Reading the interface between a nanobody and a DUF721 protein

The target is a DUF721 domain-containing protein from Bacteroidota, possibly one domain of it: MRRNKTITLGEALSDLIREYRLGPGLKEATVIGIWESIAGKVITARTKKTYLKDGVLHIYLTSSVVRNELMMLRESLKAQINSRAGEEVIREIMLH

The starting binder is a nanobody of 123 residues: QVQLQESGGGLVQAGGSLRLTCALSERDLSIATLGWFRQPPGKEREFVASLLTSSGSTHYTDSVKGRFTISRDNAENTLYLQMNSLKTEDTAVYYCAATRIAGATSAELYQYWGQGTQVTVSS

Structure prediction before any mutation:
Amino acid sequence: MRRNKTITLGEALSDLIREYRLGPGLKEATVIGIWESIAGKVITARTKKTYLKDGVLHIYLTSSVVRNELMMLRESLKAQINSRAGEEVIREIMLH
Amino acid sequence: QVQLQESGGGLVQAGGSLRLTCALSERDLSIATLGWFRQPPGKEREFVASLLTSSGSTHYTDSVKGRFTISRDNAENTLYLQMNSLKTEDTAVYYCAATRIAGATSAELYQYWGQGTQVTVSS
Repeated sequence: MRRNKTITLGEALSDLIREYRLGPGLKEATVIGIWESIAGKVITARTKKTYLKDGVLHIYLTSSVVRNELMMLRESLKAQINSRAGEEVIREIMLH
Repeated sequence: QVQLQESGGGLVQAGGSLRLTCALSERDLSIATLGWFRQPPGKEREFVASLLTSSGSTHYTDSVKGRFTISRDNAENTLYLQMNSLKTEDTAVYYCAATRIAGATSAELYQYWGQGTQVTVSS
């Protein structure tokens, strides 16, 4: 008798996204949604645009003060985003 | 949405001690940093102390190091600021704050705020 592998809900969702090759837009929307949830309304209001390309999350901010403060936290933010996603969805954050 | 409520402010003589308490209305696991800010009379709000929810690591502004201690009671969902060796320049409205951004020390990165509690240090 064979035993089935048990996986968590988070693992199942990640596997589904990869297996169906849901387009780059869905992965991008997921990553941006996580970022916006972490950043909150105030920082999102100061954001011109955000996109994911080649594993790099690009964030364009209208405030140089906010941009500089977030720059100091880049590695922590990357870890937060990947942790919420349950896998490494970004390898780098670029603040502009 | 989490709400923050400060208490424990008041009038105290220089050299004295006071403990501020901040009750959080609910446990929000997305909150990564808890902090205390203060606004002295006629001045802008300034950072005092922060605590990472993941590790318990703390950070303090230079003027309060060795005198103030930030701490958290996870079971009571409460943040504290123990203030010792108080000086007249510590007079301010003290604010409890929270953010989903780990390691934040700037008020612009904090997303949830209490209404503040007055601390007055007399000579």

Numbering runs sequentially along each chain and follows no antibody scheme. The site on the target is mostly helical, taking in S37, I38, A39 and I43, the loop residue G40, and a stretch from V65 to Q80 that includes E69, L70, L73 and S76. All structures and binding effects here are computed estimates that only experiments could confirm.

The nanobody engages mainly through CDR3. Its R100 and I101 lie against target I38, the backbones of R100 and A102 hydrogen-bond to target Q80, and Q111 bonds to the backbone of target I38 and A39. Binder S106 and E108 sit by target E69, and L109 rests on target I43 and L70. Each round mutates the best design so far, called the template, and is compared with it.

What happens when binder I101 becomes proline, I101P? Predicted binding is sharply reduced. Isoleucine lies against target I38 and A39, whereas proline reaches only I38. The shorter, rigid ring probably fills this hydrophobic spot less well and may constrain the loop. The starting design remains the template.

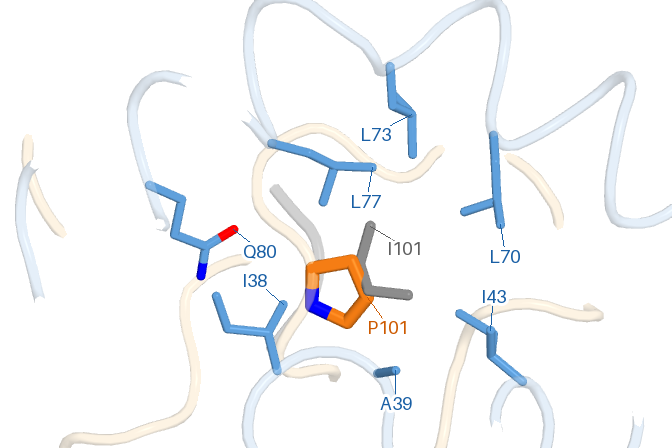
I101P near target I38, A39 and I43, with the old side chain in gray, the new one in orange and target residues in blue. Here and below, any dashes link polar atoms that lie close in one sampled model; the description keeps to bonds found in a majority of the models.

How does CDR3 take G103E together with A104Y? The variant comes out far behind in the prediction. Both original residues only graze target L73, and after the mutations the binder cannot be placed reliably. This turn may need small residues, but there are no new contacts to show which mutation is at fault.

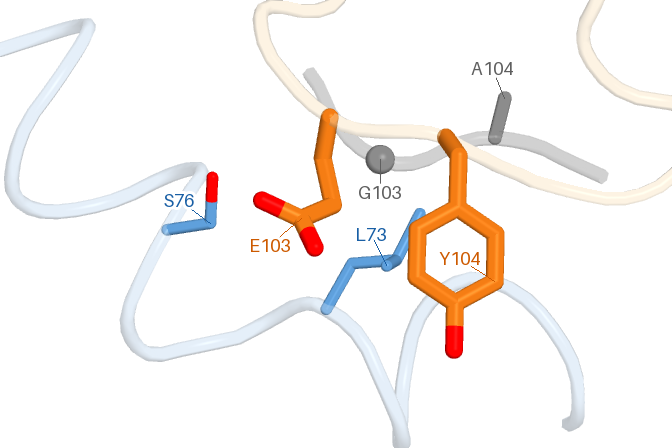
G103E and A104Y beside target L73 and S76.

What about A102Y with Q111P, also in CDR3? The predicted effect is negative. Y102 keeps the backbone bond to target Q80 and adds contact with S76, while binder E108 picks up target V66. Proline, however, loses the bonds that Q111 makes to target I38 and A39. That loss may outweigh the extra packing, though the two mutations cannot be judged separately.

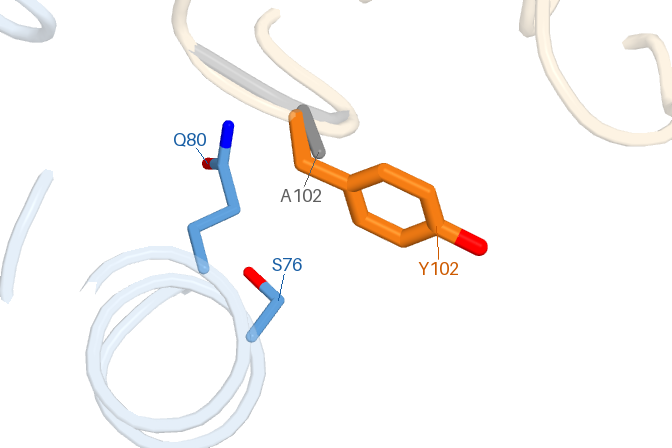
A102Y next to target S76 and Q80.

How does the binder respond to S106Y? It comes out ahead in the prediction. Serine touches target E69 and hydrogen-bonds to it; tyrosine gives up the bond but keeps the contact, and binder E108 now rests against E69 too. A broad ring may cover the carbon chain of the glutamate better than serine can. S106Y joins the template.

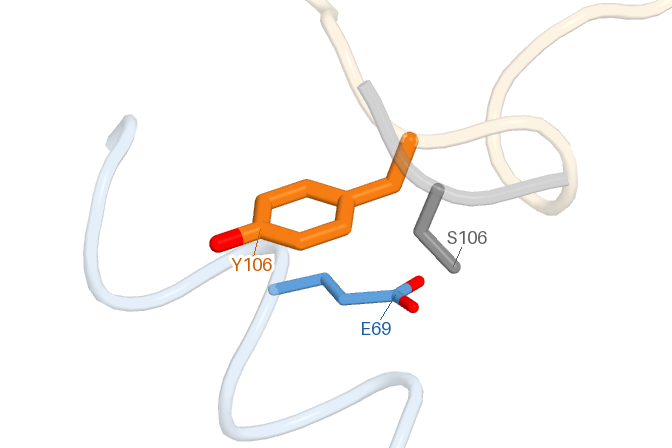
S106Y alongside target E69.

Next, what comes of A104V with Q111Y? The pair is predicted to be very damaging. Valine, like alanine, only brushes target L73. Y111 touches target K41 in place of glutamine's bonds to I38 and A39. Binder Y106 gains target V65, but I101 leaves A39 and E108 leaves E69. This suggests a shift across the loop, which either mutation could cause.

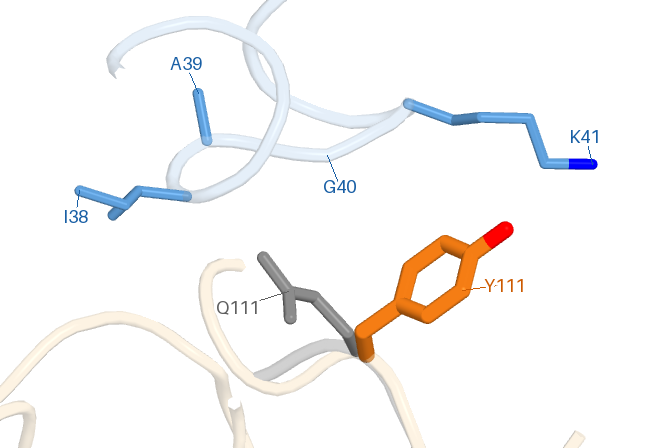
Q111Y near target I38, A39, G40 and K41.

What if I101L is combined with A104Y? Predicted binding falls steeply. The template has I101 against target I38 and A39 and A104 at the edge of L73, but the variant yields no trustworthy placement. Leucine is an isomer of isoleucine, so it looks the milder change, yet the accompanying tyrosine prevents a verdict on it.

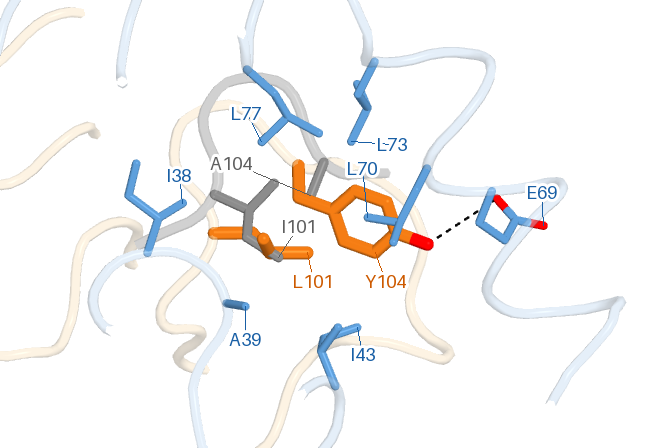
I101L and A104Y among target I38, A39, I43, L70 and L73.

And I101W on its own? The predicted effect is strongly negative. Where isoleucine meets target I38 and A39, tryptophan leaves the model unsure how the binder sits. Taken with the proline result, this suggests that the spot selects for shape, and hydrophobicity alone is insufficient.

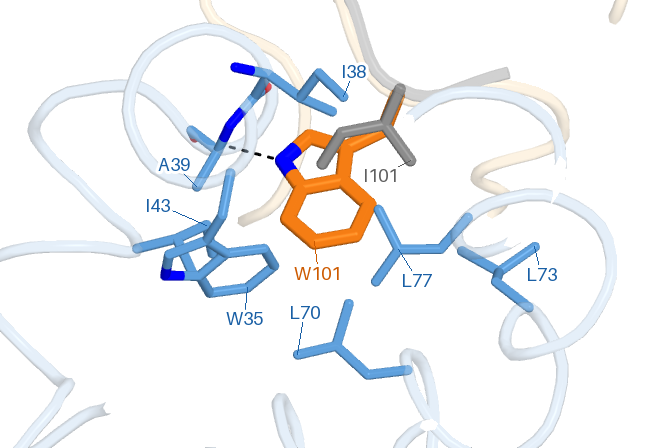
I101W near target W35, I38, A39 and L70.

How do Y106D and L109P fare together? They land well behind the template in the prediction. In the template both residues touch target E69, and L109 also touches L70; the variant has no dependable binding arrangement. Aspartate would bring a negative charge near E69, and proline would remove leucine's reach and stiffen the backbone. Either could be responsible.

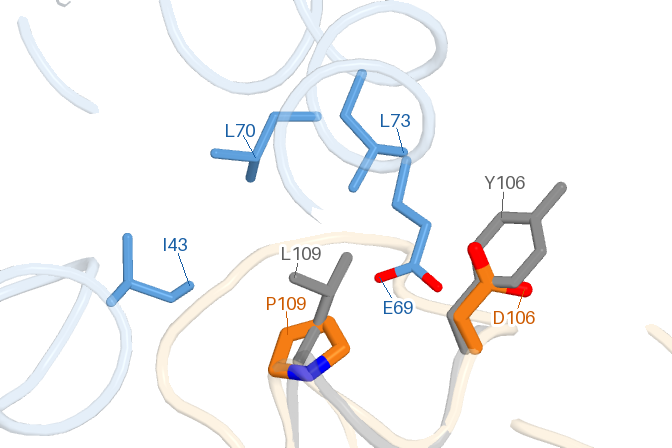
Y106D and L109P, laid onto the earlier design's pose, near target I43, E69, L70 and L73.

What does L29A do in CDR1? It is predicted to be tolerated, with binding about unchanged. Neither leucine nor alanine holds a lasting contact with the target, which probably explains the indifference. Binder R100 gains a hydrogen bond to the backbone of target S37 without clear benefit, and the template keeps L29.

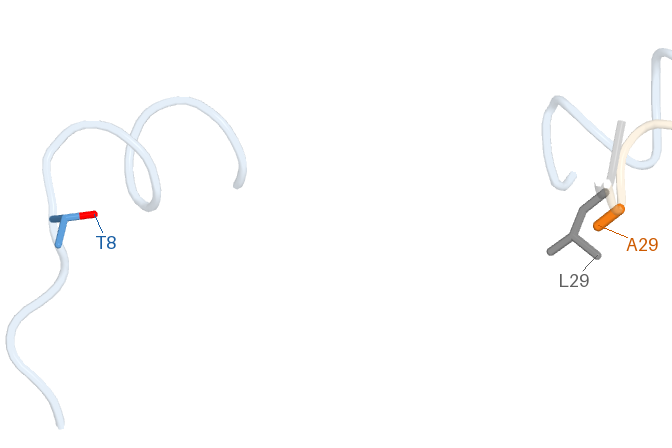
L29A with target T8.

Back in CDR3, what follows from Q111R? Predicted binding is greatly reduced. Arginine bonds to the backbone of target S37 instead of I38 and A39. Binder R100 also bonds to S37 and Y106 gains target V65, but E108 and L109 lose touch with E69. The new hydrogen bonds apparently cannot replace the original ones, perhaps because glutamine's length and amide group seat the loop better.

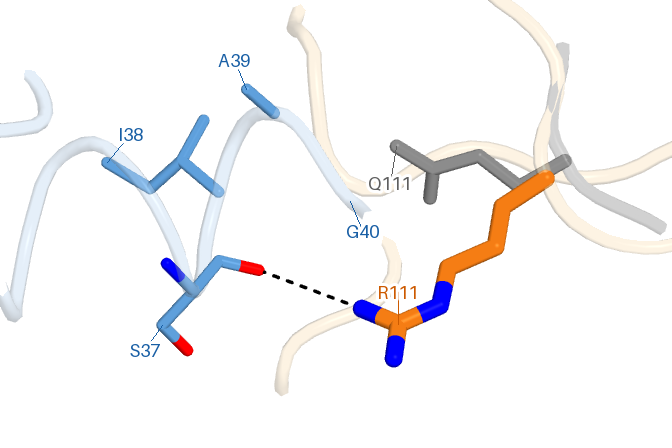
Q111R by target S37, I38, A39 and G40.

What is the result of R100T with Q111I? The variant trails by a wide margin in the prediction. Threonine preserves the contact with target I38 and the backbone bond to Q80, and adds a bond to the backbone of I38. Isoleucine has no polar side chain to bond with I38 and A39 and makes no lasting contact. That is a plausible cause, although the loss of arginine may contribute.

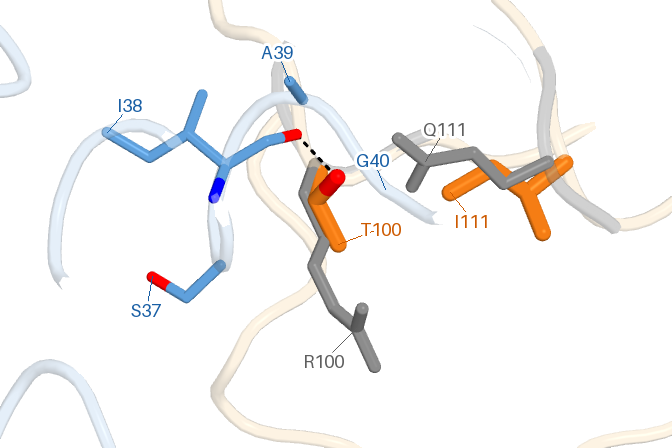
R100T and Q111I near target S37, I38, A39 and G40.

How does R100L compare? The mutation is predicted to be highly damaging. Leucine keeps the contact with target I38 and the backbone bond to Q80. Elsewhere, binder A102 gains packing with target Q80 and Q111 with G40, while E108 and L109 slip off E69. The local contacts do not explain so large a drop; a long, positively charged side chain may matter here in ways they miss.

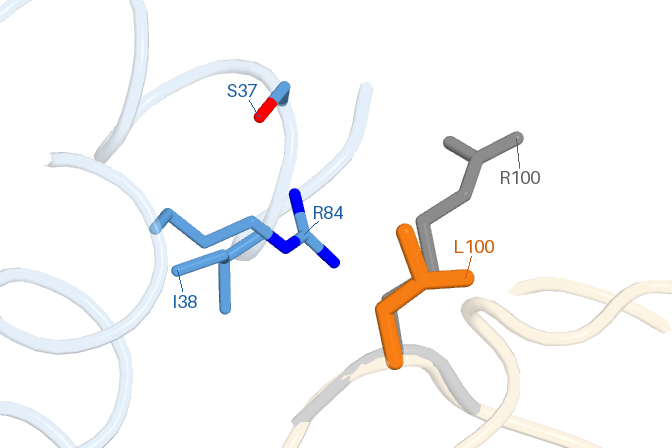
R100L among target S37, I38 and R84.

What happens with R100K and E108R together? Predicted binding is improved. Lysine keeps arginine's charge and its contacts with target I38 and Q80. At binder position 108, a glutamate that faced the like charge of target E69 gives way to an arginine that forms a salt bridge with it and lies against both E69 and V65. Turning repulsion into attraction is the likelier explanation, though neither mutation is tested alone. Both enter the template.

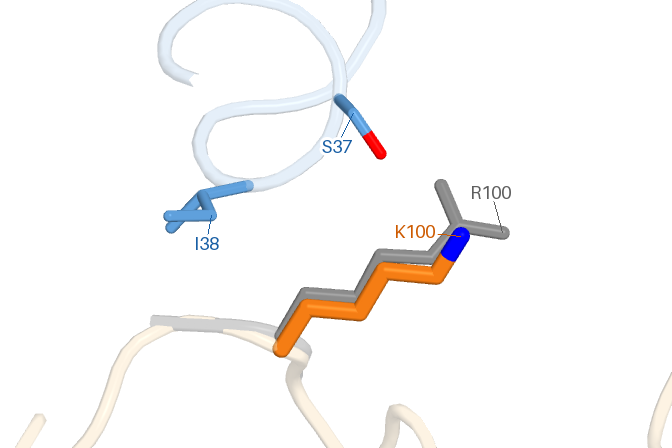
R100K beside target S37 and I38.

On this template, how does Y106I behave? Its predicted effect is heavily negative. Isoleucine still touches target E69, but binder R108 loses its salt bridge and its contacts with V65 and E69. The tyrosine ring may help hold the neighboring side chain in place, a role that a branched aliphatic residue seems unable to fill.

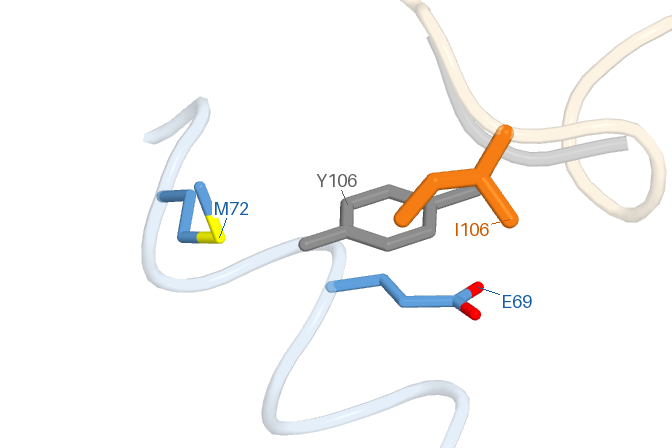
Y106I near target E69 and M72.

What about A102S with R108K? The pair comes out behind in the prediction. Serine retains alanine's contact with target Q80 and its backbone bonds to S76 and Q80. Lysine loses the salt bridge to E69 and the contact with V65, and sits near the like charge of target R46. Binder Y106 gains V65, while L109 leaves E69. The larger changes are at position 108, suggesting that positive charge alone is not enough, but serine cannot be ruled out.

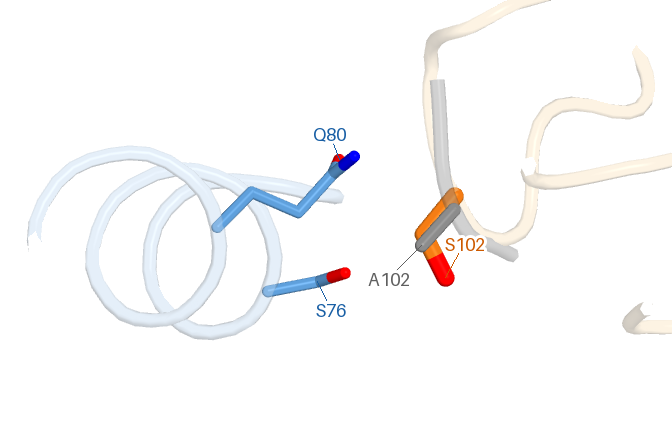
A102S beside target S76 and Q80.

Where does Q111W leave the design? Predicted binding is reduced. Tryptophan spreads over target S37, I38, A39 and G40 but loses glutamine's hydrogen bonds. Binder R108 also stops resting against target V65 and E69, and L109 leaves E69. Broad coverage seems a poor trade for well-placed bonds.

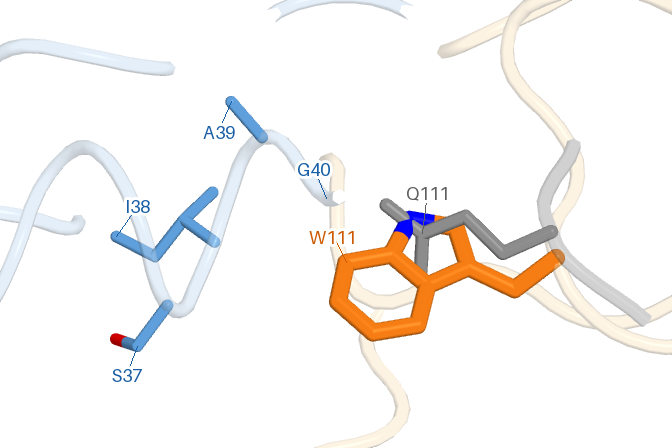
Q111W over target S37, I38, A39 and G40.

How do A32N in CDR1 and Y106Q in CDR3 turn out? Together they are predicted to be severely damaging. Asparagine, like alanine, only skims target Q80. Glutamine still touches E69, but binder L109 loses both E69 and L70. Removing the ring again coincides with a neighbor losing contact, although A32N may share the blame.

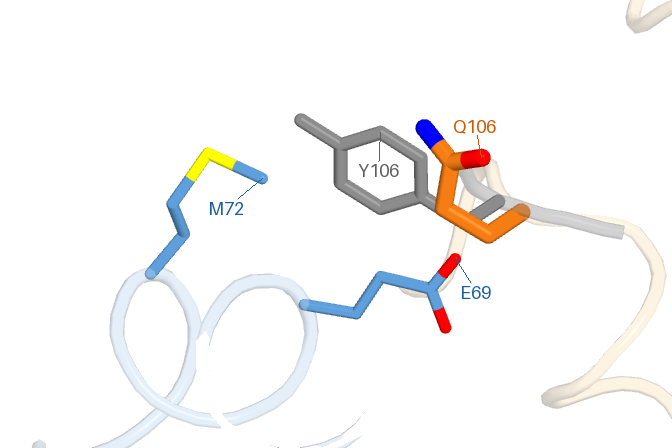
Y106Q next to target E69 and M72.

The best design overall carries R100K, S106Y and E108R. It comes out far ahead of the start in the prediction, with a confidently modelled interface: QVQLQESGGGLVQAGGSLRLTCALSERDLSIATLGWFRQPPGKEREFVASLLTSSGSTHYTDSVKGRFTISRDNAENTLYLQMNSLKTEDTAVYYCAATKIAGATYARLYQYWGQGTQVTVSS

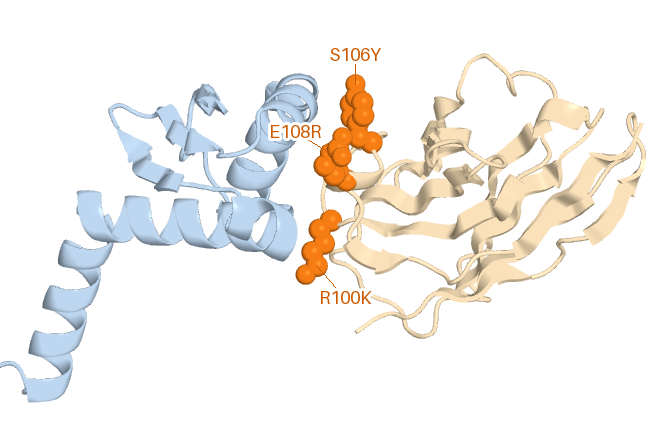
The whole final complex, with the target in pale blue, the binder in pale orange and the side chains that differ from the start as orange spheres.

For this target, the predictions favor a binder that works through CDR3. Around target I38 and A39, they prefer isoleucine at binder position 101 and glutamine at 111, whose side chain bonds to the target's backbone. A long, positive residue, lysine or arginine, suits position 100. The backbones of positions 100 and 102 engage target Q80, and the best design keeps small residues at 102 to 104. Around target E69, the favored set is tyrosine at 106, arginine at 108 for the salt bridge, and leucine at 109 against target L70.

The predictions argue against proline or tryptophan at 101, leucine at 100, and replacing Q111 or Y106. Results from paired mutations also urge caution with larger residues at 102 to 104, proline at 109, and lysine or an acid at 108. Added contacts do not guarantee better predicted binding, especially when they come at the cost of those already holding the loop against I38, A39 and E69.